The target is the dihydrolipoyllysine-residue acetyltransferase component of a bacterial pyruvate dehydrogenase complex.

Target sequence: MKKKILAAFEGEIEKASISFWYVKEGDTIEKDKPLVEFVTDKTSFTYVSPFDCKIVKIFSPEGDDVLSGQEIAEVEII

Starting nanobody, numbered sequentially along its chain: QVQLVESGGGLVQAGGSLRLSCAASGSTSSLYTMGWYRQAPGKERELVAAISRGSGYTYYADSVKGRFTISRDNAKNTVYLQMNSLKPEDTAVYYCAAFDSSVGELYWGQGTQVTVSS

This is the structural model for those sequences.
């Protein structure tokens, strides 16, 4: 089953940049393992995978700005 | 529960303009980013433009930068997409989407057809 990964930030943060991805398309990742690092003007934080899944497509490469709720990747649930 | 209703789609000649509207109703207090996705026949849905609730940060796909403008009226819970210099490649069903921060999911409208003829 394919699902979209949405950018989500703590508090009222509305925008962040992709610092780096811990995974590449085709990789598998366990739930709660580091998926992507976000950076804001105040701090950075690690977003963990919400699923045991395979990475199908990354929509927002490193360096892109993303908004809260934006689709940033597609995964296949294992 | 949130309902999103799109309007403003239609048929337009290349080079023309359209303005889409999306009104949100229901339990809208937890809606944050709103935006527009589009899906052409046989293609995957793609994000076109988005705008944040508070600071008004915007996102645009590279294919629409300089031609499309997203704006938002928070008092009306309505987001707009002004589409100028339309191209046949912009032909798609345009879907309004809104991010509900309380559940971490997107709500979707039913879509409005935009057709750009050459």
């Amino acid at each position: 089953m394919k699902k979209k990964i949405l950018a989500a930030f703590e508090g009222e943060i509305e925008k962040a940049s992709i610092s780096f991805w811990y995974v590449k398309e085709g990789d598998t990742i366990e739930k709660d393992k580091p998926l992507v690092e976000f950076v804001t003007d105040k701090t950075s934080f690690t977003y963990v995978s919400p699923f045991d899944c395979k990475i199908v497509k990354i929509f927002s490469p490193e360096g892109d700005d993303v908004l809260s709720g934006q689709e940033i990747a597609e995964v296949e649930i294992i | 529960q949130v309902q999103l209703v799109e309007s403003g789609g239609g048929l337009v000649q290349a080079g023309g303009s359209l303005r889409l509207s999306c009104a949100a109703s229901g339990s809208t207090s937890s809606l944050y980013t709103m935006g527009w996705y589009r899906q052409a026949p046989g293609k995957e849905r793609e994000l076109v433009a988005a705008i944040s609730r508070g600071s008004g940060y915007t996102y645009y796909a590279d294919s629409v930068k300089g031609r499309f403008t997203i704006s938002r009226d928070n008092a009306k819970n309505t987001v707009y997409l002004q589409m100028n210099s339309l191209k046949p490649e912009d032909t798609a069903v345009y879907y309004c989407a809104a991010f509900d921060s309380s559940v971490g999911e997107l709500y979707w409208g039913q879509g409005t057809q935009v057709t750009v003829s050459s």

All structures and binding effects here are computational predictions, and none has been measured.

## Candidate 1: F99Y

With F99Y installed in CDR3, the nanobody is predicted to be a superior binder. Both rings rest against target L6, S68 and G69, so the contacts do not explain the gain. The added hydroxyl may suit a site that combines a leucine with polar loop atoms. Y99 enters the working design, the best so far and the basis for the next candidate.

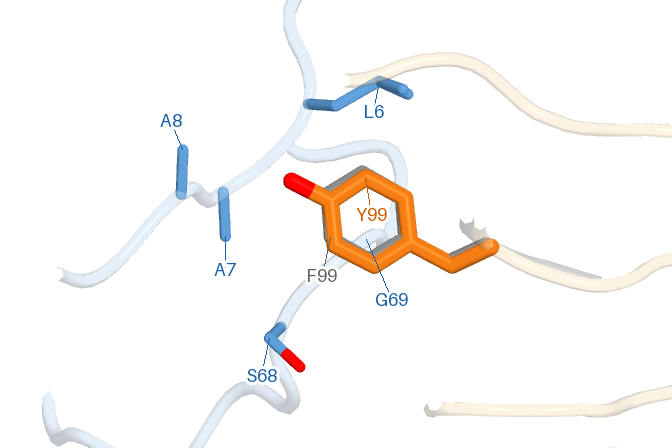
F99Y beside target L6, S68 and G69, with the old side chain gray, the new one orange and target residues blue. In every panel, a dashed line is a polar contact in that particular model; the text counts only contacts that most of the models share.

## Candidate 2: Y32A

Relative to the working design, Y32A in CDR1 is expected to bind far better. The tyrosine only grazes target G11 and S68, and alanine makes no steady contact. Elsewhere, binder Y59 gains contact with target L67, while binder T33 loses a hydrogen bond to S68 but retains one to its backbone. Removing a bulky, little-used ring may let the neighbouring loops settle better. A32 is carried forward.

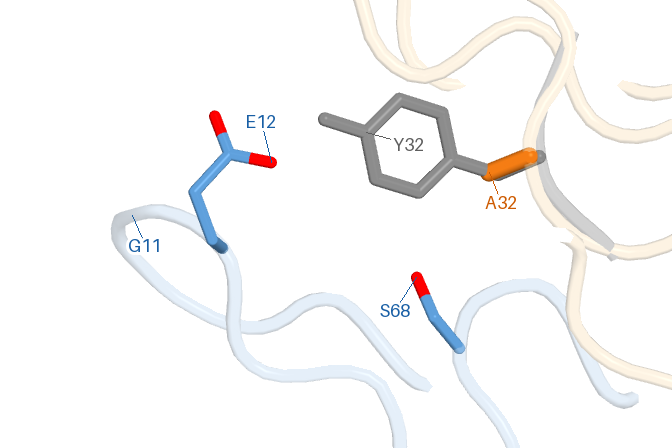
Y32A with target G11, E12 and S68.

## Candidate 3: V103I

The V103I variant brings no predicted gain or loss. Neither side chain at this CDR3 position makes steady contact with the target, so the extra carbon probably has nothing to engage. The working design keeps valine.

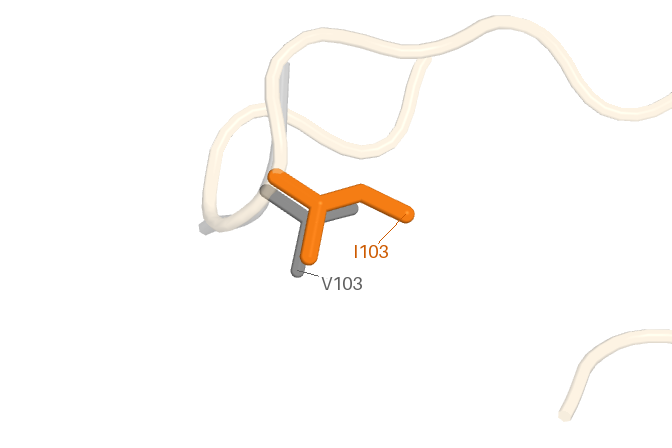
V103I, with no target residue near enough to draw.

## Candidate 4: T33Q, S55R, T58Y

For the variant combining T33Q, S55R and T58Y, predicted affinity is far lower. In the working design, CDR1 residue T33 lies against target L67 and hydrogen-bonds to the S68 backbone. In CDR2, S55 hydrogen-bonds to target E14 and T58 skims L67. All three replacements are larger and could crowd the interface, but the variant cannot be placed reliably on the target and no single cause stands out.

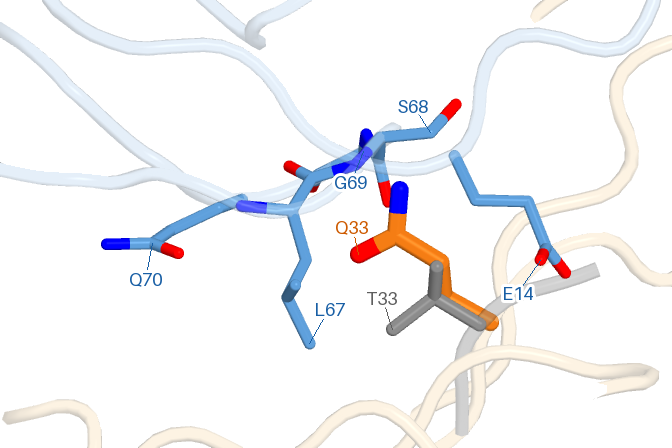
T33Q laid onto the earlier design's pose, near target E14, L67 and S68.

## Candidate 5: T33I

Under T33I alone, the modelled interaction is strongly disfavoured, and no dependable binding arrangement emerges. Isoleucine keeps threonine's branched shape but replaces its hydroxyl with a larger hydrocarbon group. The site beside target L67 and the S68 backbone seems to need a compact hydrogen-bonding side chain.

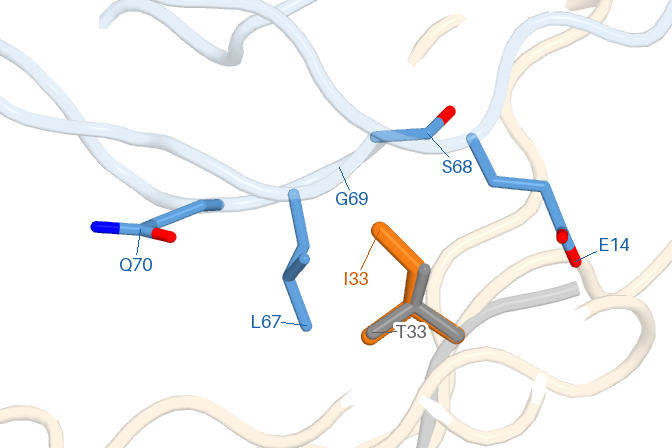
T33I laid onto the earlier design's pose, near target L67, S68 and G69.

## Candidate 6: Y59W, Y99I, L106E

With Y59W, Y99I and L106E installed, the nanobody is predicted to be a much inferior binder. Beforehand, Y59 in CDR2 covers target L67 and Q70, Y99 covers L6, S68 and G69, and L106 in CDR3 meets L6 and E71. The variant's position is uncertain. A glutamate near target E71 could be repelled, but that effect cannot be separated from the two ring changes.

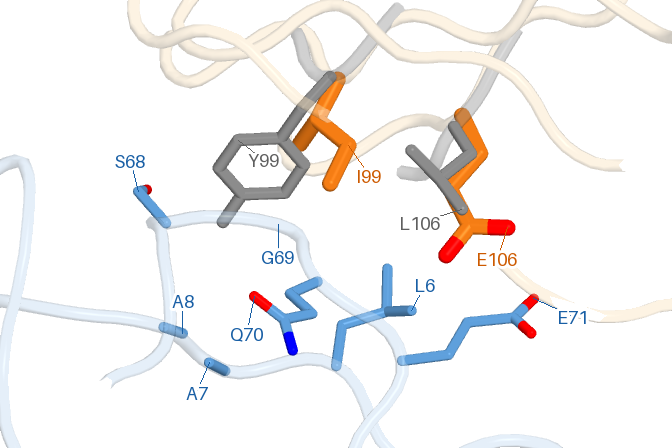
Y99I and L106E laid onto the earlier design's pose, near target L6, G69 and E71.

## Candidate 7: Y57N

Relative to the working design, Y57N in CDR2 is expected to bind far worse. The tyrosine lies against target E14 and K15, whose side chains offer hydrocarbon surface beneath their charged tips. Short, polar asparagine probably cannot cover that surface, although the model finds no credible complex in which to check this.

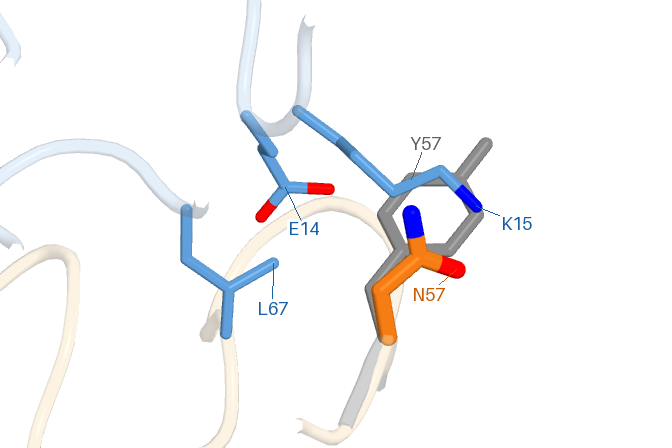
Y57N laid onto the earlier design's pose, near target E14, K15 and L67.

## Candidate 8: Y99V

The Y99V variant is dropped, with much weaker predicted binding and no well-defined placement. Valine is hydrophobic, but probably too short to span target L6, S68 and G69 as a flat aromatic ring does.

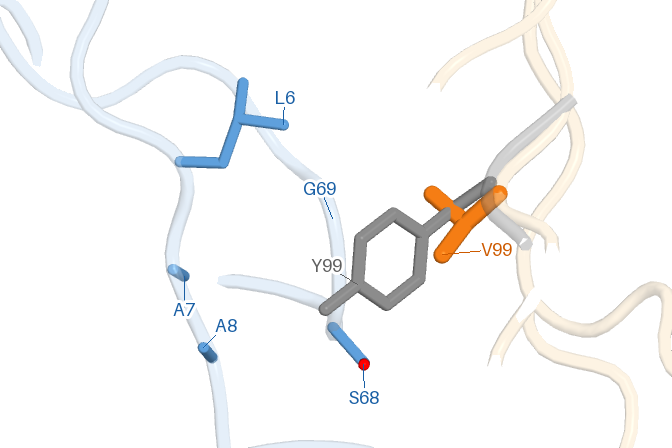
Y99V laid onto the earlier design's pose, near target L6, S68 and G69.

## Candidate 9: L106F

For L106F, computed affinity is lower than that of the working design. Leucine touches both target L6 and E71, whereas phenylalanine retains only L6. Binder Y99 also loses its contact with L6, which suggests that the larger ring disturbs a neighbour sharing the same target residue.

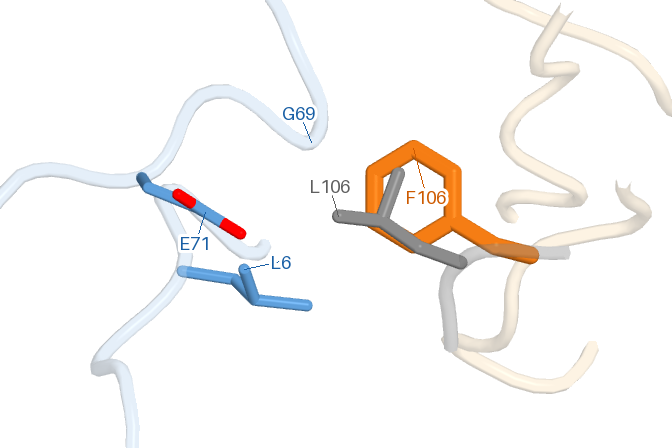
L106F with target L6, G69 and E71.

## Candidate 10: G54I

Under G54I in CDR2, the predicted interaction is essentially unaffected. The backbone hydrogen bond to target E14 survives, as it needs no particular side chain. Isoleucine adds contact with E14, but an extra contact need not bring a net benefit. Glycine stays.

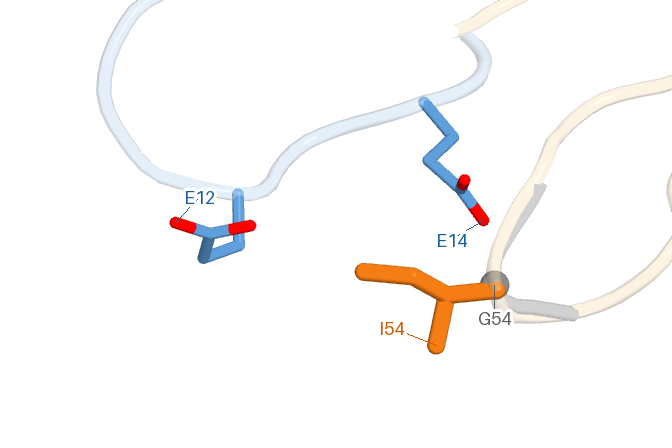
G54I with target E12 and E14.

## Candidate 11: Y57G, Y59I, L106Y

With Y57G, Y59I and L106Y installed, the nanobody is expected to be a far poorer binder, and its placement is unresolved. The substitutions remove the rings covering target E14 and K15 and target L67 and Q70, and introduce one beside L6 and E71. Candidates 7 and 9 make positions 57 and 106 plausible causes, but neither tests these exact replacements.

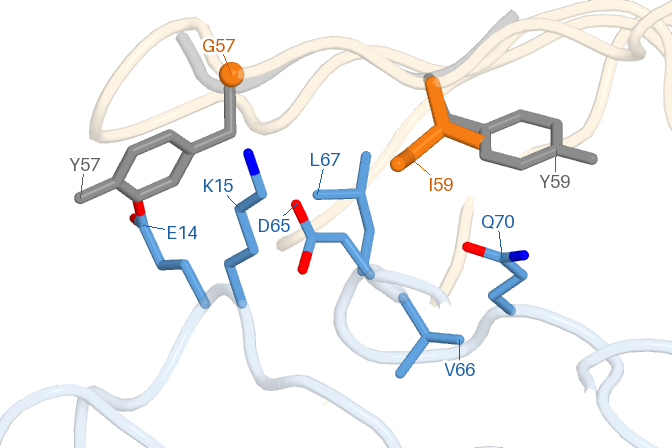
Y59I and Y57G with target E14, K15, L67 and Q70.

## Candidate 12: I51L, S52F, Y99F

Relative to the working design, the combination of I51L, S52F and Y99F is predicted to bind far worse. In CDR2, I51 originally brushes target L67 and S52 sits against E14. The variant yields no trustworthy complex. Y99F reverses the gain of candidate 1, and a ring at 52 may crowd E14, but each substitution's share is unknown.

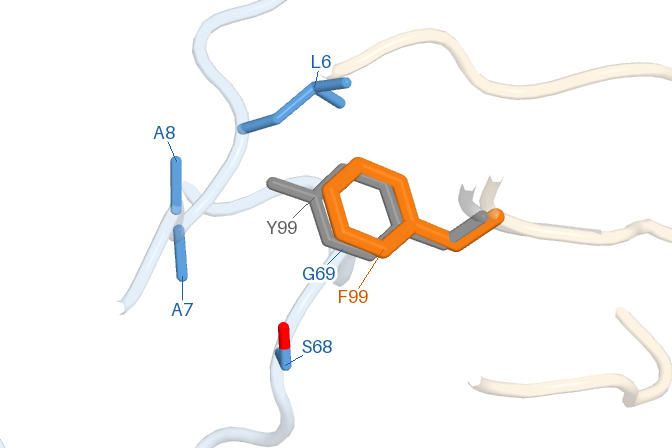
Y99F with target L6, S68 and G69.

## Candidate 13: I51Y

The I51Y variant is set aside, as its modelled binding is much weaker. Both residues only brush target L67, and binder W108 even gains contact with target E71, so the contacts leave the loss unexplained. This position usually faces into the nanobody fold, where tyrosine might distort the support for CDR2.

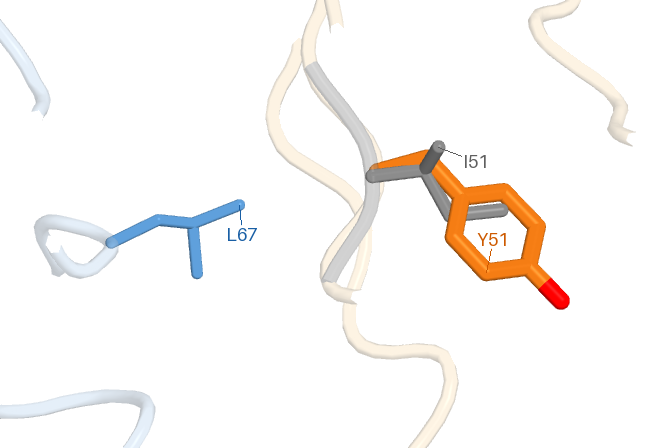
I51Y with target L67.

## Candidate 14: Y99W

For Y99W, predicted affinity is far lower. Tryptophan keeps the contacts with target L6, S68 and G69, reaches A8 and adds a hydrogen bond to S68. These additions do not account for the result. Since valine also fares badly, the site may be sized for a single six-membered ring.

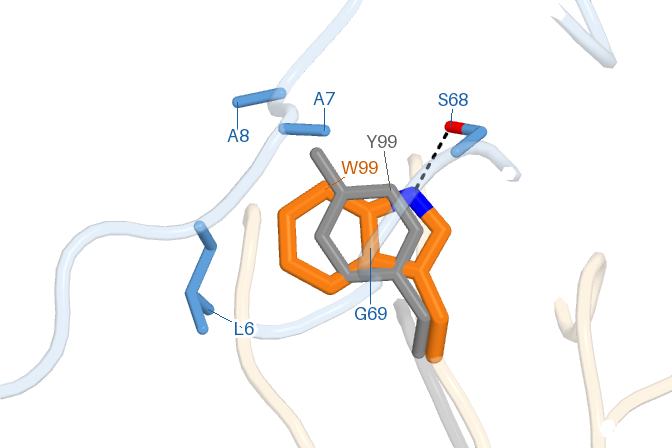
Y99W with target L6, A8, S68 and G69.

## Candidate 15: T33A

Under T33A, the computed interaction is heavily disfavoured. Alanine gives up the contact with target L67 and the hydrogen bond to the S68 backbone, and only skims S68. Binder S55 also loses a hydrogen bond to target E14. Smallness alone is evidently insufficient, and threonine may help to position the wider interface.

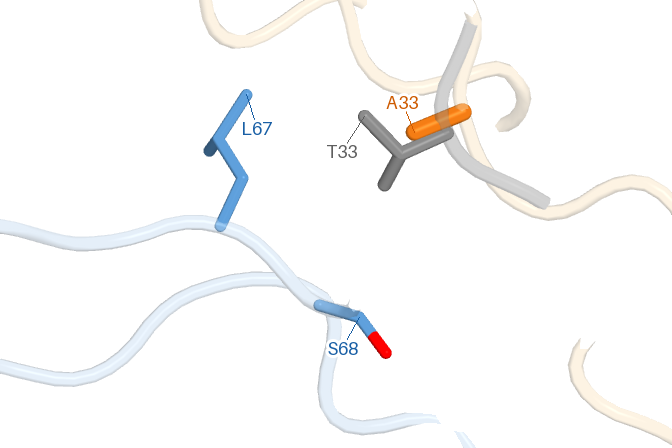
T33A with target L67 and S68.

## Candidate 16: T33I, S55K, G104V

With T33I, S55K and G104V installed, the nanobody is predicted to be a much weaker binder. I33 touches target L67 and S68 but lacks threonine's hydrogen bond. K55 keeps only the backbone hydrogen bond to target E14 and forms no salt bridge. In CDR3, G104 grazes target L6, and valine grazes A8 as well. T33I causes a large loss alone, so the other two cannot be judged here.

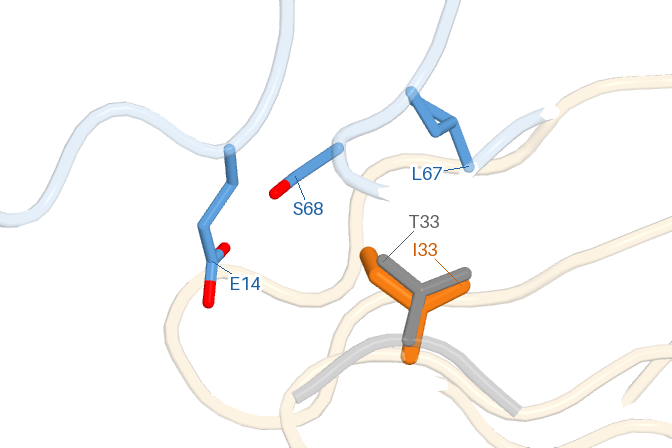
T33I with target E14, L67 and S68.

## Candidate 17: T33Y

Relative to the working design, T33Y is expected to bind far worse, with no convincing fit to the target. Tyrosine has a hydroxyl, but holds it at the end of a bulky ring, probably too far out to reproduce threonine's bond to the target S68 backbone.

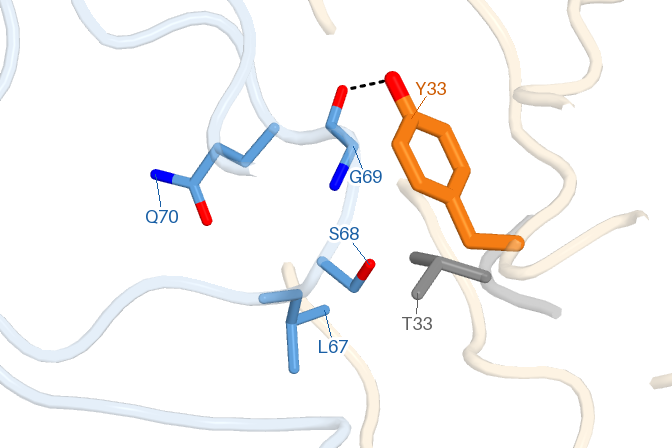
T33Y with target L67, S68, G69 and Q70.

## Candidate 18: Y57F, V103I, G104K

The variant with Y57F, V103I and G104K is kept, as it is predicted to bind better. F57 preserves the contacts with target E14 and K15, suggesting that the ring matters more than the hydroxyl. I103 still makes no steady contact, consistent with candidate 3. Where glycine grazed target L6, K104 forms a salt bridge with target E10. That charge pair is a plausible source of the gain, though it is not tested alone. All three substitutions join the working design.

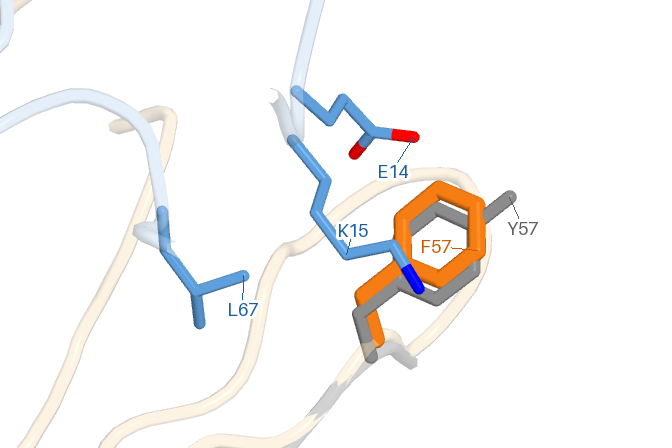
Y57F with target E14, K15 and L67.

## Candidate 19: T33A, F57L, L106K

For the variant combining T33A, F57L and L106K, predicted affinity is far lower, and the binding arrangement is uncertain. It removes the threonine at target L67 and S68, replaces the ring over E14 and K15, and puts a charge beside L6 and E71. Lysine could in principle pair with E71, but T33A alone is damaging enough to obscure the other effects.

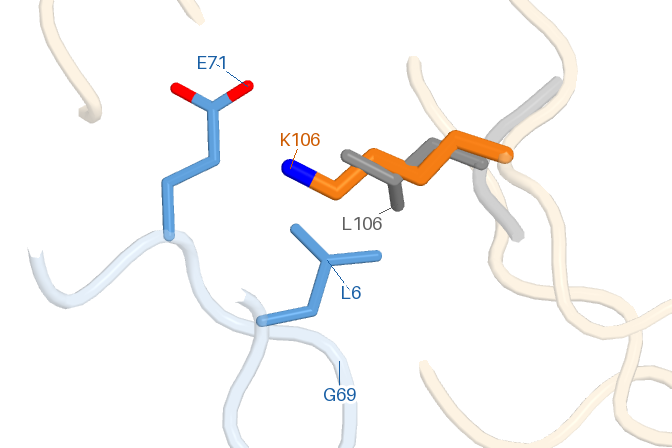
L106K laid onto the earlier design's pose, near target L6, G69 and E71.

## The final design

Candidate 18 is the best overall, carrying Y32A, Y57F, F99Y, V103I and G104K. It is predicted to bind far better than the starting nanobody, with moderate confidence in the modelled interface.

Final sequence: QVQLVESGGGLVQAGGSLRLSCAASGSTSSLATMGWYRQAPGKERELVAAISRGSGFTYYADSVKGRFTISRDNAKNTVYLQMNSLKPEDTAVYYCAAYDSSIKELYWGQGTQVTVSS

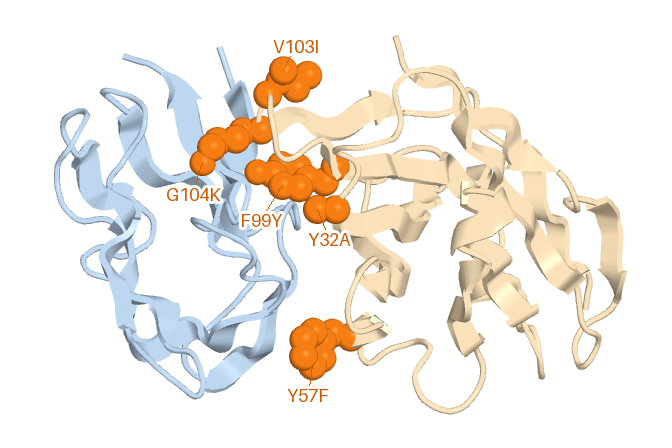
The final complex, with the target pale blue, the binder pale orange and side chains that differ from the start as orange spheres.

## What the target wants

The predictions favor closely fitted side chains around target L6 and the stretch from L67 to E71. Binder position 33 prefers threonine, which combines contact with L67 and a hydrogen bond to the S68 backbone. Position 99 does best with tyrosine, and 106 prefers leucine to phenylalanine. Y59 covers target L67 and Q70, while framework Y37, R45 and L47 engage Q70 and E71, although none of these four is tested alone.

At target E14 and K15, the favored design offers hydrogen bonds from binder S52, G54 and S55, and an aromatic ring at 57. It also has a small alanine at 32 and a lysine at 104 that reaches target E10. Positions 54 and 103 tolerate isoleucine without clear benefit.

The predictions argue against replacing T33, putting valine or tryptophan at 99, swapping the ring at 57 for a short polar group, or adding aromatic bulk at 51 or 106. For this target, they favor well-matched size and chemistry over simply adding contacts.